The target was a zinc-binding protein.

Target sequence: MSDTCNCEPTEILIFPCSGGSNVGQIANQAGVDLTKAGVGKLYCLAGIGGHLDSFIESAKVARRIVAIDGCPAGCAKKTLEHAGFKVTDYTIATELGIKKNHDFNLATGDINTVCAEIRRQLGR

Starting minibinder sequence: DNLYMEQEGKDLEVEGENFQVVKMEDGTIIGKLLDSDPPFVVKVEIEDGKYNVSILEGDSKESYSVPKSDYSLIASKNKIKIEKIQN

Predicted starting complex, target first:
């Protein structure tokens, strides 16, 4: 016997790039901060790229798929699209005026800039 | 722990406050433990007289099938249960 009373996706999944530059790490920290704030749920992009079935099936039922890339290479977006997902909300840190470099002393203001853009897109 | 899970033979019961059935359409039922990492997902596909059950957690996948004639399926907001029909 089936019950159909609550079958709507509710999760907002956040897939940041974790690249080897400041902007990749800024993207990742923005995902962490948004998770701590209850805006969405940080998900492992490598689980999608490795095609692990629980990550794939979980992403199939997400309400929103948020990708955060550090730079225009688009690693997070391309990883999700390669696995067959449509990214519903997309942000590139360098397009928000954040300079790419290899300084891993991440500026809080840069992280907050990325978080603010994600919140704006989600209406949260 | 707020997830209850029991497996015996091909019987399955999964229930918890944070376990949510998030899809129940097109012959597919998907239950997911919210906030889990790696994701914990139970998928039941209803197909041609069978329930096809997949239990997924990270790289772990357990899949099996049971005939609908011999097994009951209960799916609600926070629960998926498949058990052999007694009688």
């Amino acid at each position: 016997m089936s019950d159909t009373c609550n079958c709507e996706p509710t999760e907002i999944l956040i897939f940041p790039c974790s690249g080897g530059s400041n902007v990749g790490q800024i993207a990742n920290q923005a995902g962490v901060d948004l998770t701590k704030a209850g805006v969405g749920k940080l998900y492992c992009l490598a689980g999608i790229g490795g095609h692990l079935d629980s990550f794939i099936e979980s992403a199939k039922v997400a309400r929103r798929i948020v990708a955060i890339d550090g730079c225009p290479a688009g690693c997070a977006k391309k990883t999700l699209e390669h696995a067959g997902f449509k990214v519903t909300d997309y942000t590139i840190a360098t397009e928000l005026g954040i300079k790419k470099n290899h300084d891993f002393n991440l500026a809080t203001g840069d992280i907050n800039t990325v978080c603010a853009e994600i919140r704006r897109q989600l209406g949260r | 722990d707020n997830l209850y899970m029991e497996q015996e033979g091909k019987d399955l019961e999964v229930e918890g406050e944070n376990f949510q059935v998030v899809k129940m359409e097109d012959g597919t039922i998907i239950g997911k433990l919210l906030d889990s990492d790696p994701p914990f997902v139970v998928k039941v596909e209803i197909e041609d007289g069978k329930y096809n059950v997949s239990i997924l957690e990270g790289d772990s996948k357990e899949s099996y099938s049971v005939p609908k004639s011999d097994y009951s399926l209960i799916a609600s907001k926070n629960k998926i249960k498949i058990e052999k029909i007694q009688n």

All structures and binding outcomes described here were predicted by computation, and none was measured experimentally.

## Round 1: K61Y

Predicted binding placed K61Y far below the running best, at this point the starting design. Binder Lys61, on strand 7, had formed a salt bridge with target Asp53. A neutral tyrosine cannot preserve that charge pair, which may explain why the variant could not be placed reliably on the target.

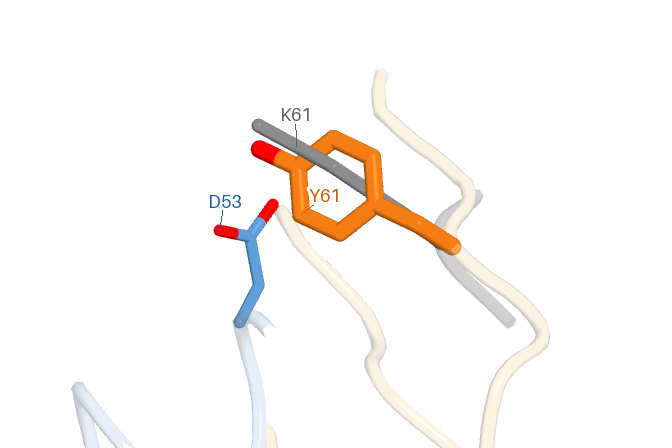
K61Y overlaid on the earlier pose, with the old side chain in gray, the new one in orange and target Asp53 in blue. Throughout, dashed lines are the polar contacts of just the one model drawn; some don't hold up in repeat predictions, and the text doesn't count them.

## Round 2: S36N and V41R

The variant carrying S36N and V41R was set against the running best, and its modelled binding was far inferior. Binder Ser36, in a loop, had only grazed target Tyr43, whereas Val41, on binder strand 5, had rested against target Ser58. No dependable complex emerged. Crowding by arginine was plausible, but this round could not separate the two edits.

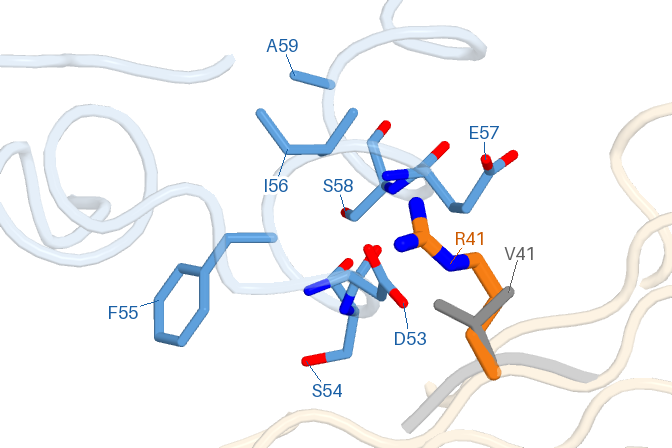
V41R overlaid on the earlier pose, beside target residues Asp53 to Ala59.

## Round 3: A75H

A75H was predicted to benefit binding and entered the running best. On binder strand 8, Ala75 had scarcely reached target Ser2 and Asp3. The larger, polar histidine packed against target Thr4 and Cys5 and hydrogen-bonded to the Cys5 backbone, while binder Lys77 met target Cys7. These gains apparently outweighed a lost hydrogen bond between binder Lys32 and target Ser58.

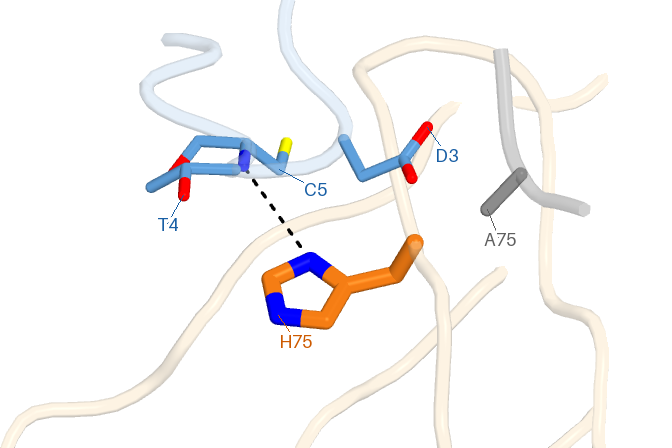
A75H with target Asp3, Thr4 and Cys5.

## Round 4: K43F

The K43F variant was expected to associate far less readily than the running best. Lys43, on binder strand 5, had both packed against target Glu57 and formed a salt bridge with it. Phenylalanine offers a carboxylate no compensating charge, a likely reason that no convincing binding arrangement was found.

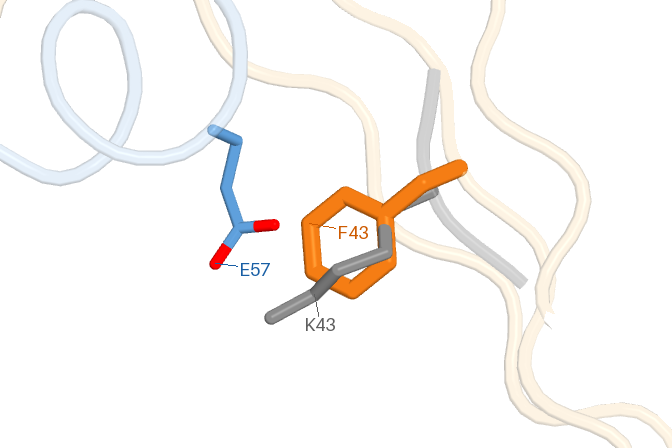
K43F with target Glu57.

## Round 5: L34F and L56N

With L34F and L56N applied, predicted binding was reduced. Binder Phe34 lay against target Glu11, as leucine had. On binder strand 6, however, Leu56 had spanned target Asp53, Ser54 and Glu57, and asparagine retained only Ser54. Binder Val41 gained contact with target Glu57, while binder Gln20 lost a hydrogen bond to target Thr10. Thinner packing at position 56 was a possible cause, although neither edit was isolated.

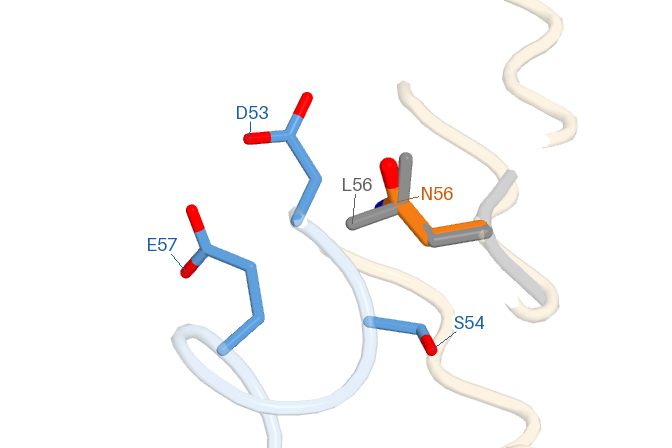
L56N with target Asp53, Ser54 and Glu57.

## Round 6: L56E

The prediction put L56E far below the running best, with no well-defined complex. The edit introduced a negative charge where binder Leu56 had touched target Asp53, Ser54 and Glu57. Repulsion from the two acidic residues probably compounded the loss of leucine packing.

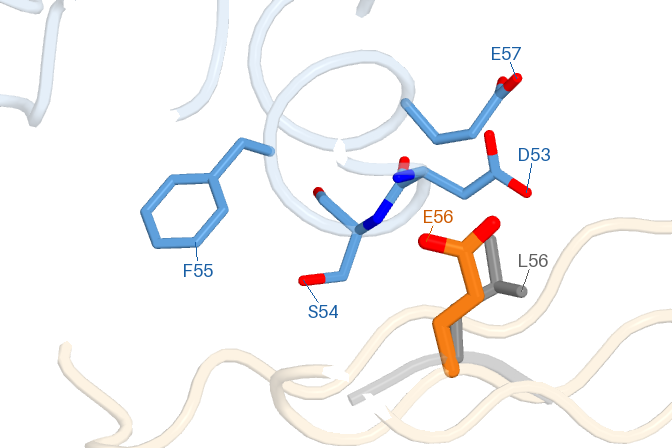
L56E overlaid on the earlier pose, with target Asp53, Ser54, Phe55 and Glu57.

## Round 7: V41R

Compared with the running best, V41R alone gave far inferior modelled binding and no reliable placement. Binder Val41 had sat against the target helix at Ser58, where a long, charged side chain probably lacked room. This edit could therefore have accounted for the result of round 2 without S36N.

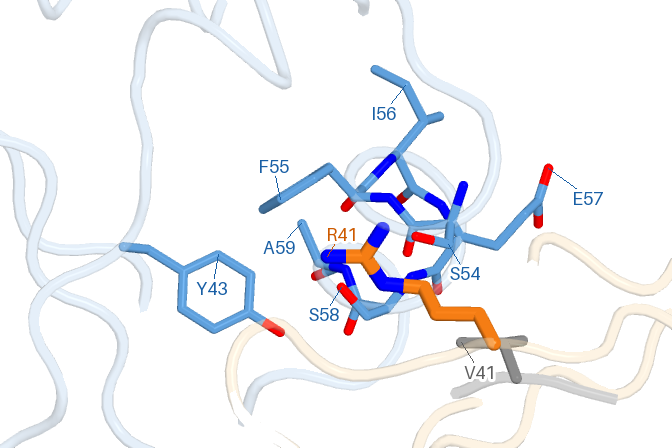
V41R overlaid on the earlier pose, with target Tyr43 and Asp53 to Ala59.

## Round 8: K32N and L34M

Together, K32N and L34M were predicted to be roughly neutral and were not retained. Lys32, on binder strand 4, had made a salt bridge with target Glu11, hydrogen bonds to target Tyr43 and the Ser58 backbone, and packing contacts with target Ser58 and Val61. Asparagine kept only the Ser58 packing. Binder Met34, meanwhile, reached beyond target Glu11 to Leu13, Lys41, Tyr43 and Ser58. Its broader packing may have offset the lost polar contacts.

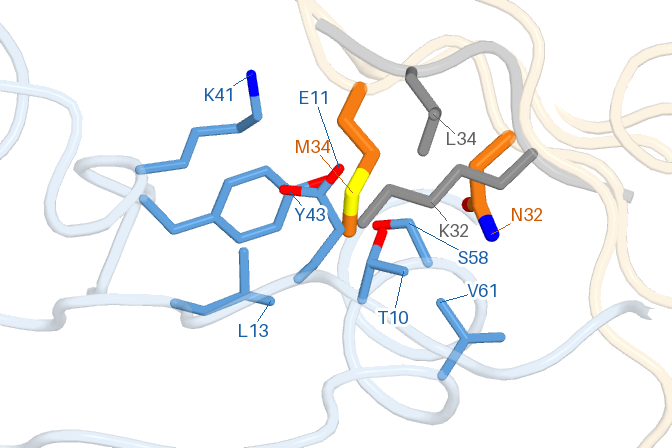
K32N and L34M with target residues including Glu11, Leu13, Lys41, Tyr43 and Ser58.

## Round 9: L56V

The L56V variant was expected to bind less readily than the running best. Binder Val56 still touched target Asp53 and Ser54 but, unlike leucine, missed Glu57; binder Lys77 also left target Cys7. Because valine is nonpolar but shorter, the result suggested that reach mattered here as well as hydrophobicity.

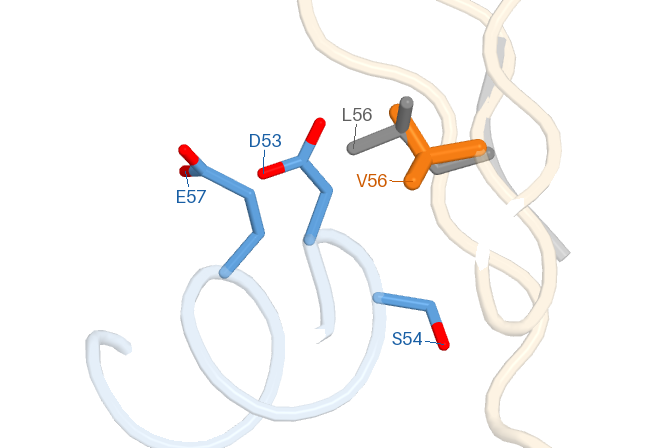
L56V with target Asp53, Ser54 and Glu57.

## Round 10: V41F

With V41F in place, computed binding fell sharply. Binder Val41 had fitted against target Ser58, but the variant found no trustworthy orientation. Since an aromatic ring fared as poorly as arginine, excess bulk was the simplest explanation for both.

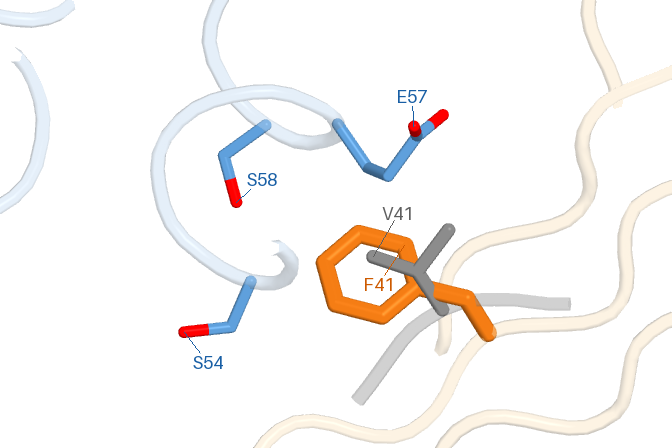
V41F with target Ser54, Glu57 and Ser58.

## Round 11: P38I

Modelling ranked P38I below the running best. Pro38, in a binder loop, had leaned on target Phe55, whereas isoleucine made no persistent contact. Neighbouring binder Pro39 also lost its packing against target Tyr43 and Ser58 and its backbone hydrogen bond to target Ser54. Proline restricts backbone rotation, so it may have held the whole loop in a suitable shape.

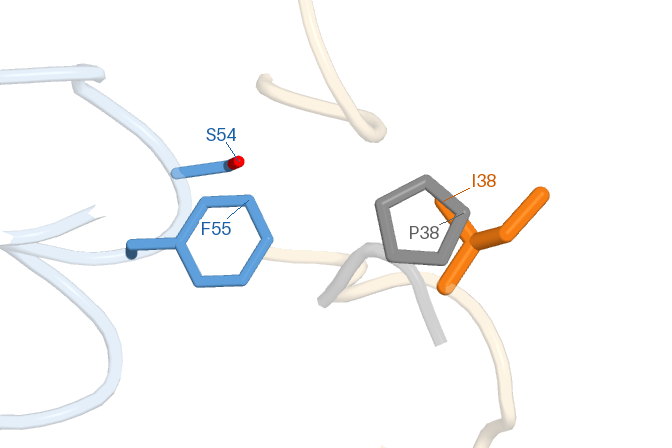
P38I with target Ser54 and Phe55.

## Round 12: L34Y

Set against the running best, L34Y was essentially indistinguishable in predicted binding and was not kept. Binder Tyr34 packed against target Glu11 just as leucine had, although binder His75 lost its packing with target Thr4. This loop position seemed to accept a ring without profiting from it.

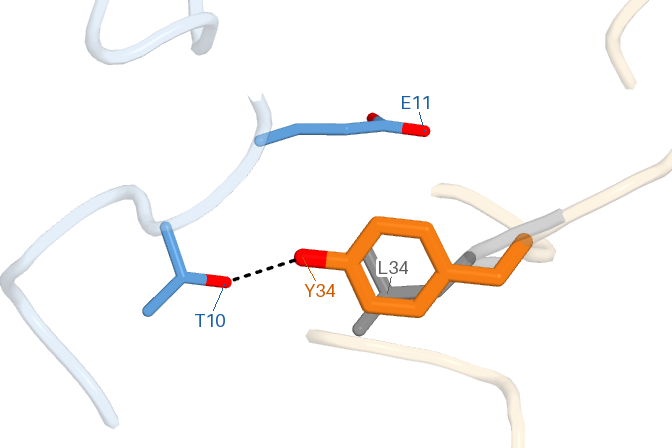
L34Y with target Thr10 and Glu11.

## Round 13: K32A and I74L

The combination of K32A and I74L was predicted to be beneficial, and both edits joined the running best. Binder Ala32 gave up the lysine's salt bridge and hydrogen bonds but stayed against target Ser58 and Val61. Binder residue 74 merely exchanged a glancing contact with target Asp3 for one with Ser2.

Elsewhere, binder Gln20 and Val22 gained packing against target Glu11 and Pro9, respectively, and binder Lys23 formed a backbone hydrogen bond with target Cys7, while binder Pro39 and Lys77 lost packing contacts. A smaller residue 32 may have let the binder settle differently, but neither edit could be credited alone.

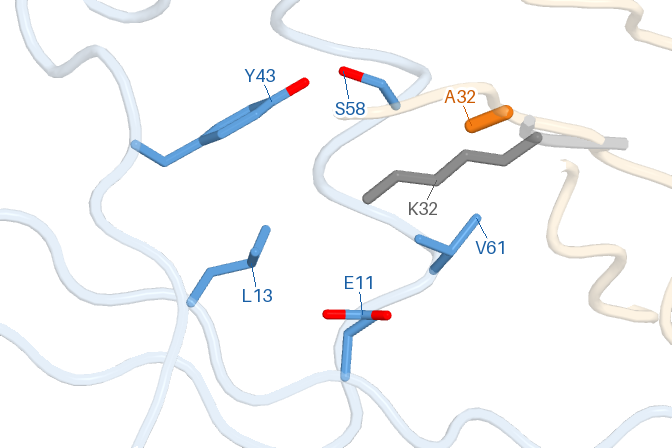
K32A with target Glu11, Leu13, Tyr43, Ser58 and Val61.

## Round 14: H75A

The H75A variant was expected to associate more readily than the running best and replaced it. By now, binder His75 only brushed target Asp3, Thr4, Cys5 and Cys7. The restored alanine packed against target Thr4 and made backbone-to-backbone hydrogen bonds with Asp3 and Cys5, perhaps because its small size let the chains approach. The contrast with round 3 suggested that the preferred residue depended on the edits made in between.

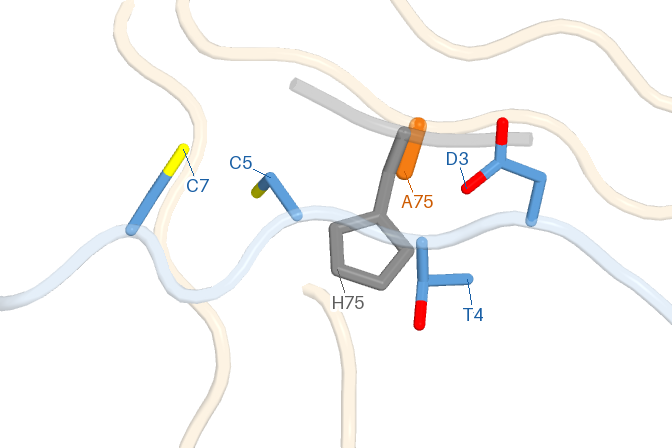
H75A with target Asp3, Thr4, Cys5 and Cys7.

## Round 15: L73S

With L73S applied, predicted binding was greatly reduced. Leu73, on binder strand 8, had packed against target Thr4 and used its backbone to hydrogen-bond with target Ser2 and Asp3. Serine held no lasting contact, and binder Leu74 also came away from target Asp3. Serine has the same backbone groups, so the leucine side chain had probably helped to position them.

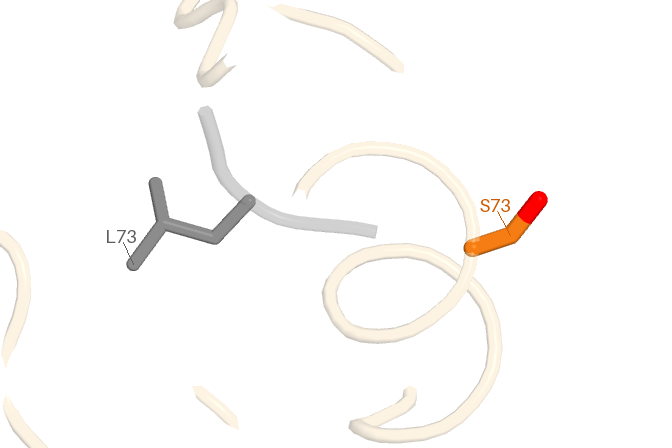
L73S, with the earlier binder overlaid on the new pose.

## Round 16: L73R

Computed binding placed L73R far below the running best, and no credible complex was obtained. Arginine is large but also flexible and charged, and presumably could not reproduce the fit of binder Leu73 along target Ser2, Asp3 and Thr4. Together with L73S, this pointed to a need for nonpolar packing.

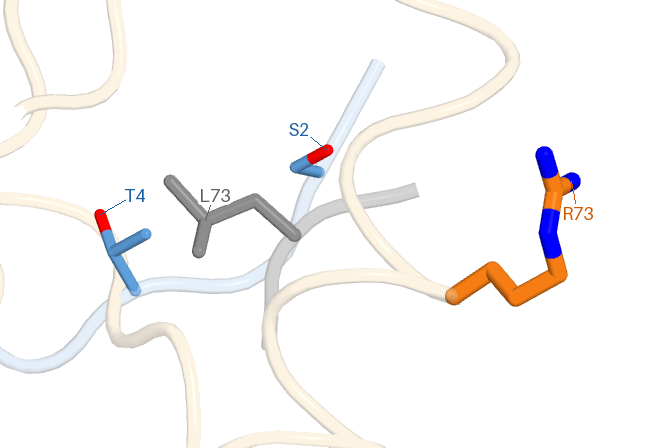
L73R overlaid on the earlier pose, with target Ser2 and Thr4.

## The final design and the target's preferences

The best design overall came from round 14. It differed from the start only by K32A and I74L, since position 75 had returned to alanine, yet its predicted binding was far better and its interface was modelled with confidence.

Final sequence: DNLYMEQEGKDLEVEGENFQVVKMEDGTIIGALLDSDPPFVVKVEIEDGKYNVSILEGDSKESYSVPKSDYSLLASKNKIKIEKIQN

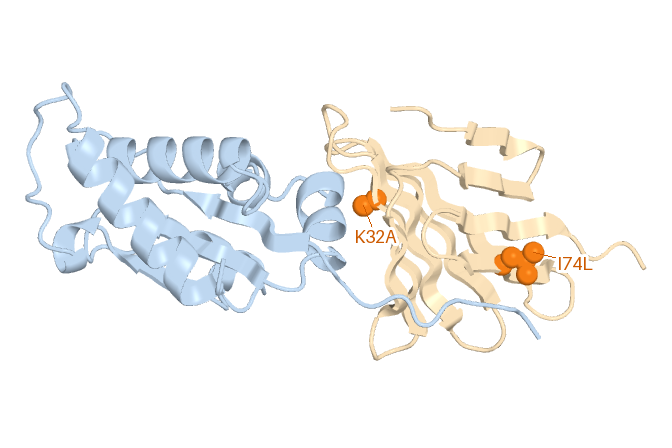
The final complex, with the target in pale blue, the binder in pale orange and the side chains changed by K32A and I74L as orange spheres.

Along the target helix from Asp53 to Val61, the predictions favored a binder with a compact Val41, a positive Lys43 opposite target Glu57, and a nonpolar Leu56 long enough to span a helical turn. Binder Pro38 and Pro39 supplied the loop contacts with target Phe55. Lysine was also preferred to tyrosine at binder position 61, although its starting salt bridge was absent from the final model.

At the target's N-terminal loop, the predictions favored backbone hydrogen bonds from binder Lys23, Leu73 and Ala75, with a hydrophobic side chain at 73 and, once Ala32 and Leu74 were present, a small one at 75. Binder position 34 appeared more tolerant of different large, uncharged residues. The binder changes they disfavored were added bulk at 41, aromatic replacements for the lysines at 43 and 61, shorter or acidic residues at 56, loss of proline at 38, and polar or charged residues at 73.